# Editing a nanobody against bacterial ureidoglycolate lyase

The target is a bacterial ureidoglycolate lyase: MVFEFVPKKLTKDSFKPFGQVIERDGAERILINQGTTERFHDLANIDIKSNNGFPMISIFRGQPRPEPIKIKMMERHPLGSQAFMPLQNKSYYIVVAEEAAEVGPEDLNIFFATGNQGVNYNRNIWHHPLLVSQKNHEFLVIDRGGLEDNCEEHWFTEKQGFAQLNIK

The starting nanobody, numbered sequentially along its chain: QWQLVESGGGLVQAGGSLRLSCTASGFTDYILFQGWYRQTAGNEREWVALIRPSGDTNYADSVKGRFTISRDNAKNTVYLQMNSLKPEDTAVYYCTAPVAGESNSLKPYWGQGTPVTVSS

A model of the two together, with the target as the first chain:
Amino acid sequence: MVFEFVPKKLTKDSFKPFGQVIERDGAERILINQGTTERFHDLANIDIKSNNGFPMISIFRGQPRPEPIKIKMMERHPLGSQAFMPLQNKSYYIVVAEEAAEVGPEDLNIFFATGNQGVNYNRNIWHHPLLVSQKNHEFLVIDRGGLEDNCEEHWFTEKQGFAQLNIK
Amino acid sequence: QWQLVESGGGLVQAGGSLRLSCTASGFTDYILFQGWYRQTAGNEREWVALIRPSGDTNYADSVKGRFTISRDNAKNTVYLQMNSLKPEDTAVYYCTAPVAGESNSLKPYWGQGTPVTVSS
């Protein structure tokens, strides 16, 4: 069974069940350093301390997938949040589902994000690995380091089917 | 194939010291960070210490100041120096490291464990 999705515009309100959108628009803006610096304050809730976790900063470099883009699995991080901030002004896709014991292709929420928007996935939120539209799209990533298994994958069964992005 | 082999466990009196070793073999990629867990009978594994690629270390509160983790990259070996041992340190000690999984995730890999007994 194939579930077709047209990606929706990424907004703070629409993404609220899954985490935070990292963007300047709509943020609390504070002028600091004697008026020379705008601080767009407190954009994401980083949650990495569980089970003696520590913060890690990484750069992910993504490559686009062949069209039509098919979504056949989801992952989640039970021990912490994971934030992505794009390093180039290029658009990309975000695929999420609300926290649940199981996830199917019918449960997905699919967003189109601009290169000015990052996201932070709250702990245990189902999401798809990085899906970019252009070559060499890089992201600053902040997530939890630790020795425990912090990645749970669910591959959709043949009975469940898969999701497919309808991109014009 | 990947292997993590612990050694150095044994019987020691309270107040004594032991040095555990964990040697990695068969790894084709750089091991990012390594650490130690311990497990007493009937309980879940308890984190003890870890060392990062940078050399930075972290310890459980119960072992801070008594245990020291270090690494010898030339020997591909991580050590746990355990000083001022207490009976409550009695456990099987496991070396662990995350390795790349099938996707972009890191999965823990475990050694077989080395038993440590601290007599009172």

All structures and binding changes here come from a model's predictions, and none is measured.

## 1. Mutant G35Y, S105T

Problem: With the starting nanobody as the template, what do G35Y in CDR1 and S105T in CDR3 do?

Solution: Predicted affinity falls sharply, and the mutant cannot be placed reliably on the target. In the template, Gly35 grazes the target's Leu147 and Ser105 rests against its Cys151. A tyrosine may not fit where glycine sat, though the two edits cannot be judged separately.

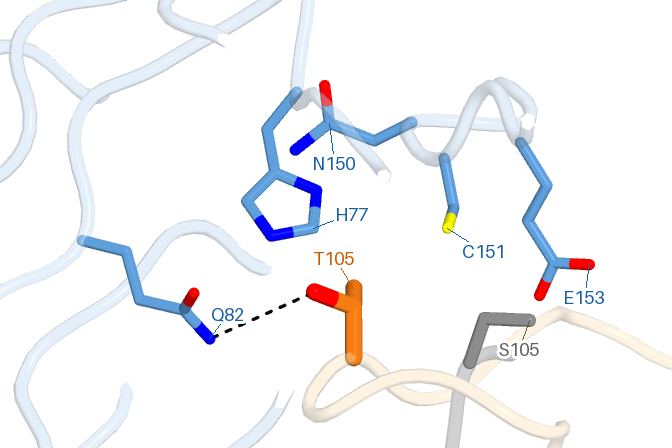
S105T near target His77, Cys151 and Glu153, with the old side chain gray, the new one orange and target residues blue. The close-ups each come from a single predicted structure, whose polar contacts are dashed; the discussion ignores those that don't recur across predictions.

## 2. Mutant F33Y, G35L, L50S, P108N

Problem: What if F33Y and G35L in CDR1 join L50S in CDR2 and P108N in CDR3?

Solution: Predicted affinity drops steeply, and no dependable complex emerges. The template's Phe33 and Leu50 both lean on target Phe54, while its Pro108 lies along target Glu148 and Asp149. More polar side chains may weaken these contacts, and filling position 35 may cause crowding.

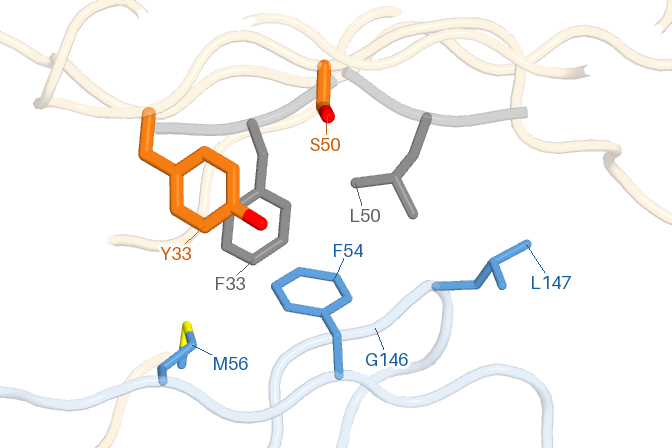
F33Y and L50S beside target Phe54, Met56 and Leu147.

## 3. Mutant Q34F, R52F, K107H, P108V

Problem: How does the nanobody fare with Q34F in CDR1, R52F in CDR2, and K107H and P108V in CDR3?

Solution: There is a large fall in predicted affinity, with no trustworthy binding position. The template's Arg52 contacts target Phe54, and its Lys107 forms a salt bridge with target Asp149. Histidine, shorter and mostly neutral, would probably lose that bridge, but any of the edits could contribute.

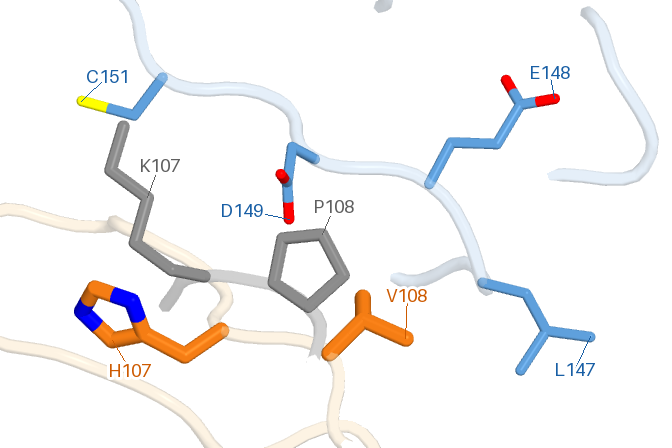
P108V and K107H near target Glu148, Asp149 and Cys151.

## 4. Mutant R52Q, P108A

Problem: What follows from pairing R52Q with P108A?

Solution: Predicted affinity falls, and the mutant's placement is uncertain. Glutamine lacks arginine's flat, charged end group, which may suit the ring of target Phe54. Alanine also removes proline's rigidity beside target Glu148 and Asp149, so the cause stays open.

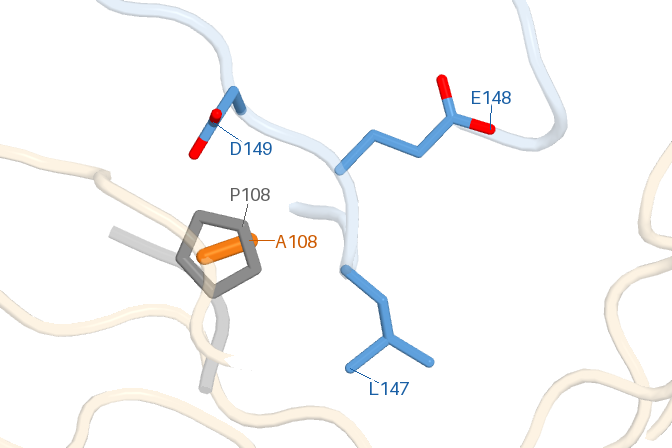
P108A beside target Leu147, Glu148 and Asp149.

## 5. Mutant R52V, P108N

Problem: What happens when those same positions take R52V and P108N?

Solution: Predicted affinity falls far below the template's, without a credible bound structure. Valine may be too short to reach target Phe54 as arginine does, and polar asparagine may replace proline's packing poorly.

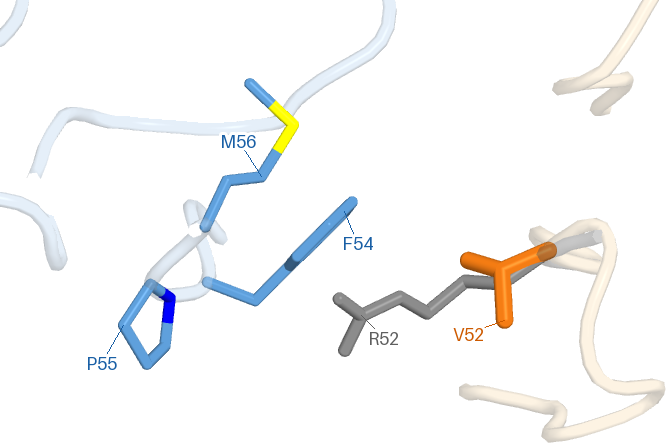
R52V near target Phe54, Pro55 and Met56, with the mutant laid onto the template's pose.

## 6. Mutant R52W, N104R

Problem: Which way does predicted affinity move with R52W in CDR2 and N104R in CDR3?

Solution: It falls steeply, and the model settles on no convincing complex. The template's Asn104 only brushes target Phe60, whereas its Arg52 sits against target Phe54. Tryptophan may be too rigid to stand in for arginine, although a new charge at 104 could also be disruptive.

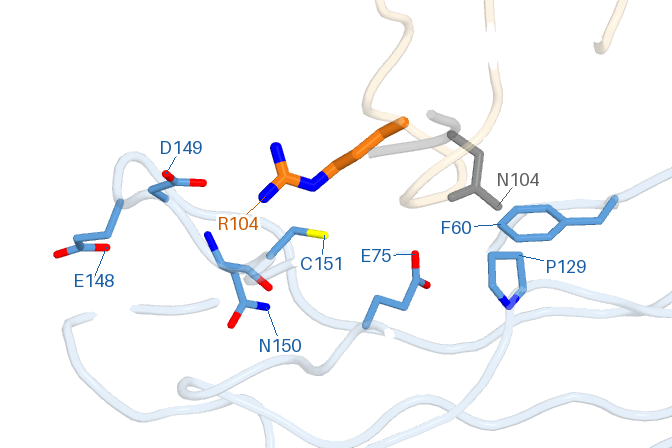
N104R near target Phe60, Glu75 and Cys151.

## 7. Mutant L32I, F33V, S105W, P108A

Problem: What comes of L32I and F33V in CDR1 together with S105W and P108A in CDR3?

Solution: Predicted affinity rises, and all four edits enter the template. Val33 keeps Phe33's contact with target Phe54 but trades the target's Met56 and Gly146 for Leu147. Ala108 gains a backbone hydrogen bond to target Asp149, plausibly because alanine has the backbone NH that proline lacks.

Trp105 meets target Cys151 as serine did, and binder position 32 has no consistent contact before or after. Meanwhile, the binder's Lys107 loses its packing with target Asp149 and its hydrogen bond to the Cys151 backbone. The credit belongs to the combination.

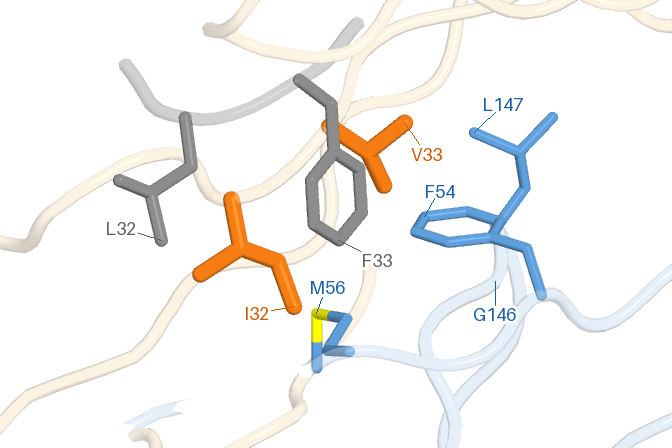
F33V and L32I beside target Phe54, Met56 and Leu147.

## 8. Mutant Q34I, R52T

Problem: How does this new template respond to Q34I and R52T?

Solution: Predicted affinity plunges, leaving no reliable arrangement to inspect. Here the template's Arg52 both touches target Phe54 and hydrogen-bonds to the backbone of target Pro55, a reach that threonine probably lacks. Its Gln34 only skims target Leu147, though isoleucine could act through the nanobody's fold.

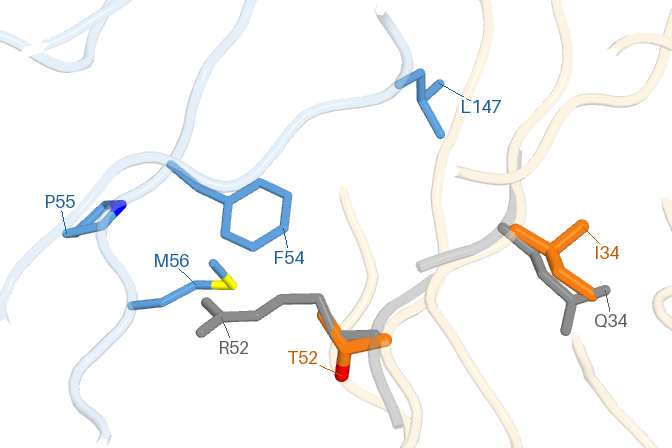
R52T and Q34I near target Phe54, Pro55 and Leu147, with the mutant laid onto the template's pose.

## 9. Mutant R52N, A108Y

Problem: What should we expect from R52N with A108Y?

Solution: The fall in predicted affinity is large, and the binding position is unresolved. The template's Ala108 nestles against target Glu148 with its backbone bonded to target Asp149, so a tyrosine ring might force the loops apart. Asparagine may also forfeit the contacts of the binder's Arg52.

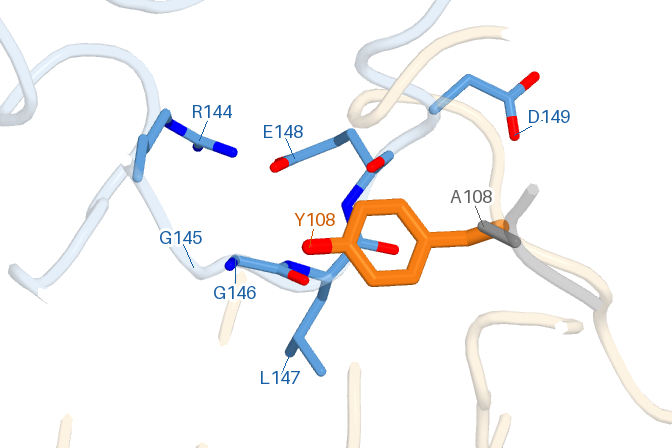
A108Y near target Leu147, Glu148 and Asp149, with the mutant laid onto the template's pose.

## 10. Mutant P98V, L106Q

Problem: What do the CDR3 edits P98V and L106Q do together?

Solution: Predicted affinity rises, and both are carried forward. Val98 contacts target Leu147 as proline did. Gln106 keeps leucine's packing and backbone-to-backbone hydrogen bond with target Asn150, and adds a hydrogen bond to the backbone of target Arg144. An amide can satisfy a backbone group as leucine's side chain cannot, which may explain the gain, but valine may help too.

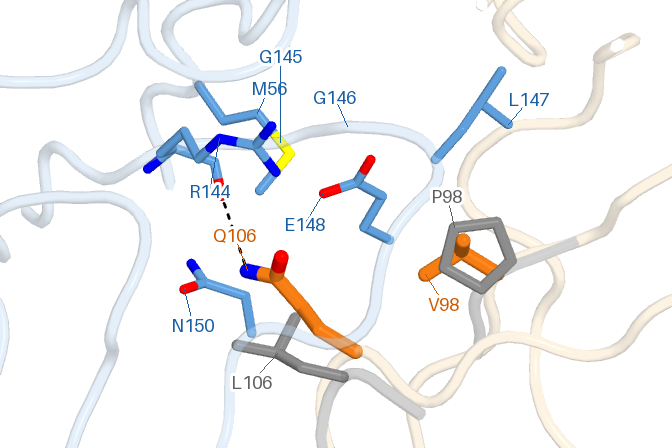
L106Q and P98V near target Arg144, Leu147 and Asn150.

## 11. Mutant N58H, E102P

Problem: What is the effect of N58H in CDR2 with E102P in CDR3?

Solution: Predicted affinity falls. Neither original residue holds a consistent contact with the target; afterward, His58 just grazes target Phe54 and Pro102 remains unengaged. The contacts do not explain this loss.

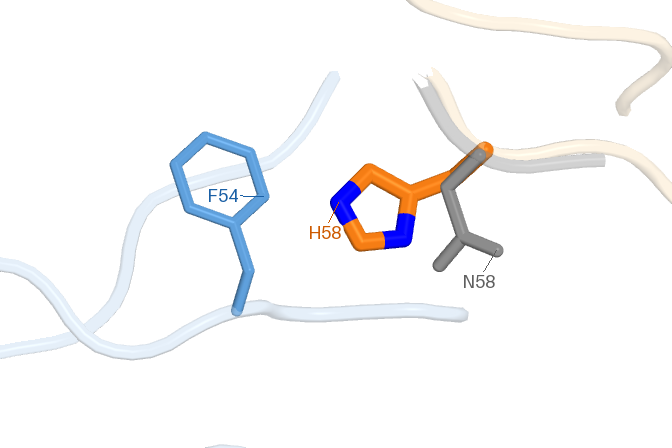
N58H near target Phe54.

## 12. Mutant Q34M, W105S

Problem: What if Q34M in CDR1 accompanies W105S, which restores the starting serine in CDR3?

Solution: Predicted affinity rises, making this mutant the template. Trp105 lay against the target's Phe60, His77 and Cys151, whereas Ser105 only brushes the latter two. Met34, like glutamine, scarcely reaches target Leu147. These contacts do not account for the gain; methionine may suit the fold, or serine may let CDR3 settle differently.

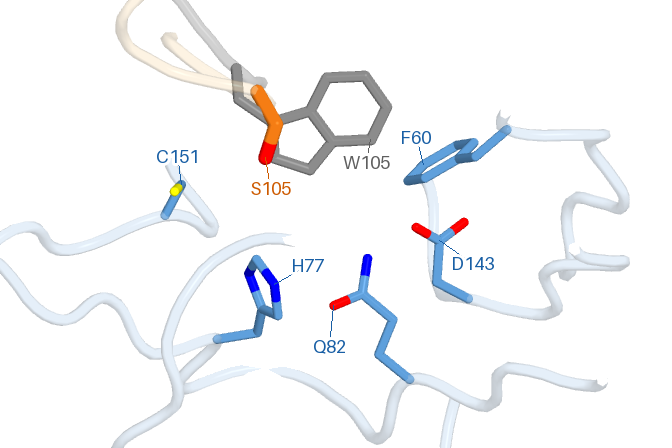
W105S near target Phe60, His77 and Cys151.

## 13. Mutant E102P, Q106H

Problem: How do E102P and Q106H, both in CDR3, change predicted affinity?

Solution: It falls. His106 retains glutamine's contacts with target Asn150 but loses the hydrogen bond to the backbone of target Arg144, consistent with that bond being useful. Binder position 102 again makes no lasting contact, yet E102P also appears in mutant 11 and may restrict the loop.

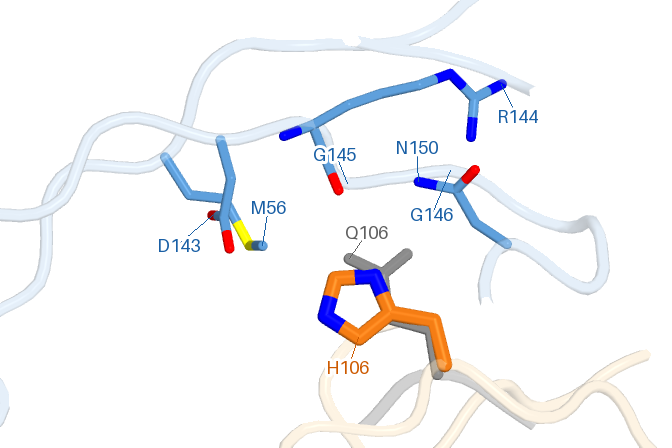
Q106H near target Arg144 and Asn150.

## 14. Mutant S103E, A108S

Problem: Where do S103E and A108S in CDR3 leave the design?

Solution: Predicted affinity falls. Glu103, like serine, only skims target Glu153, but brings a like charge near it. Ser108 keeps the backbone bond to target Asp149 and adds another hydrogen bond, while losing alanine's packing against that residue. Repulsion or lost packing may outweigh the added bond.

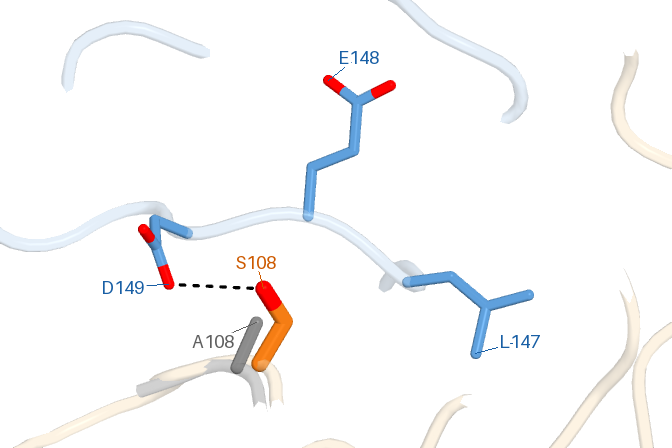
A108S beside target Leu147, Glu148 and Asp149.

## 15. Mutant L50V, N104E

Problem: What results from L50V in CDR2 and N104E in CDR3?

Solution: Predicted affinity falls sharply. Val50 keeps leucine's contact with target Phe54 and adds target Leu147. Asn104 had rested on target Cys151 and hydrogen-bonded to its backbone; Glu104 instead meets the target's Phe60 and Pro129, bonds to its Leu130 backbone and approaches its Glu75. The binder's Gln106 also loses its packing with target Asn150. Repulsion between the glutamates and a shifted CDR3 are plausible causes, though neither edit is tested alone.

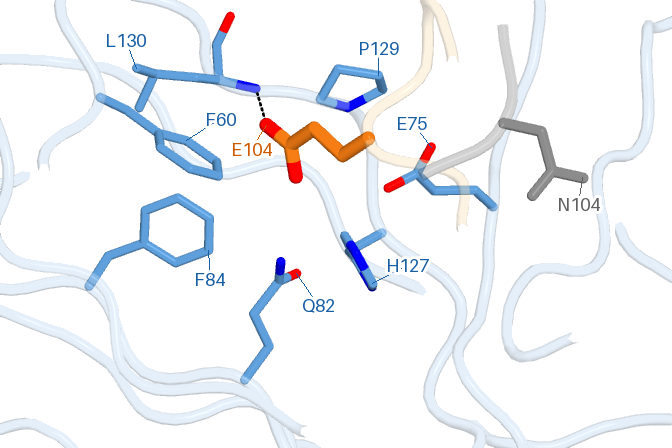
N104E near target Phe60, Glu75, Pro129 and Leu130, with the template laid onto the mutant's pose.

## 16. Mutant V33S, R52M, T96W, Q106M

Problem: What happens with V33S in CDR1, R52M in CDR2, and T96W and Q106M in CDR3?

Solution: Predicted affinity drops a long way, and no well-defined complex forms. The template's Val33 and Arg52 meet target Phe54, and its Val33 and Thr96 meet target Leu147. Serine may remove nonpolar contact there while tryptophan crowds the site, and Met106 probably cannot reproduce glutamine's bond to target Arg144.

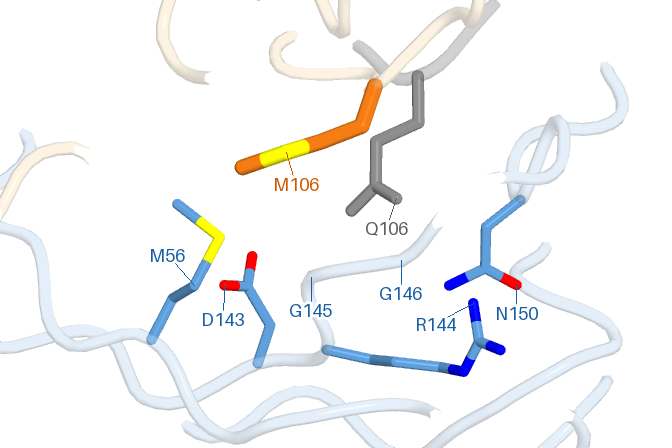
Q106M near target Arg144 and Asn150.

## What the predictions favor

The best design is mutant 12, which differs from the start by L32I, F33V, Q34M, P98V, L106Q and P108A. Its predicted affinity is far higher than the starting nanobody's, and its modelled interface is moderately confident.

Its sequence: QWQLVESGGGLVQAGGSLRLSCTASGFTDYIIVMGWYRQTAGNEREWVALIRPSGDTNYADSVKGRFTISRDNAKNTVYLQMNSLKPEDTAVYYCTAVVAGESNSQKAYWGQGTPVTVSS

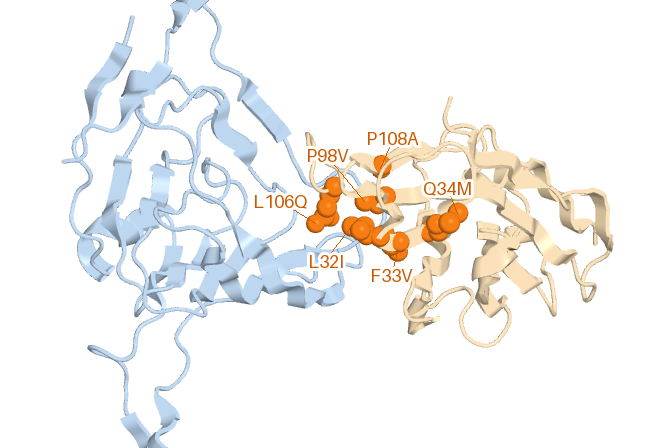
The whole final complex, with the target pale blue, the binder pale orange and side chains that differ from the start as orange spheres.

The predictions favor nonpolar contact around the target's Phe54, Met56 and Leu147, supplied by the binder's Ile32, Val33, Leu50, Thr96 and Val98. They also favor keeping the binder's Arg52 against Phe54: every mutant replacing it loses a reliable placement, although each carries other edits. The unedited framework residues Tyr37 and Trp47 take part too, with Tyr37 hydrogen-bonding to target Leu147 and Glu148, and Trp47 resting on target Asn52.

Along the target stretch from Arg144 to Cys151, the predictions favor neutral amides that bond to backbone, as the binder's Asn104 and Gln106 do, and a small residue with a free backbone NH, such as its Ala108.

They disfavor mutants with bulk at binder positions 35, 96 or 108, glutamate at 103 or 104 near the target's own glutamates, or proline at 102. Because the edits always come in groups, each of these preferences remains an inference.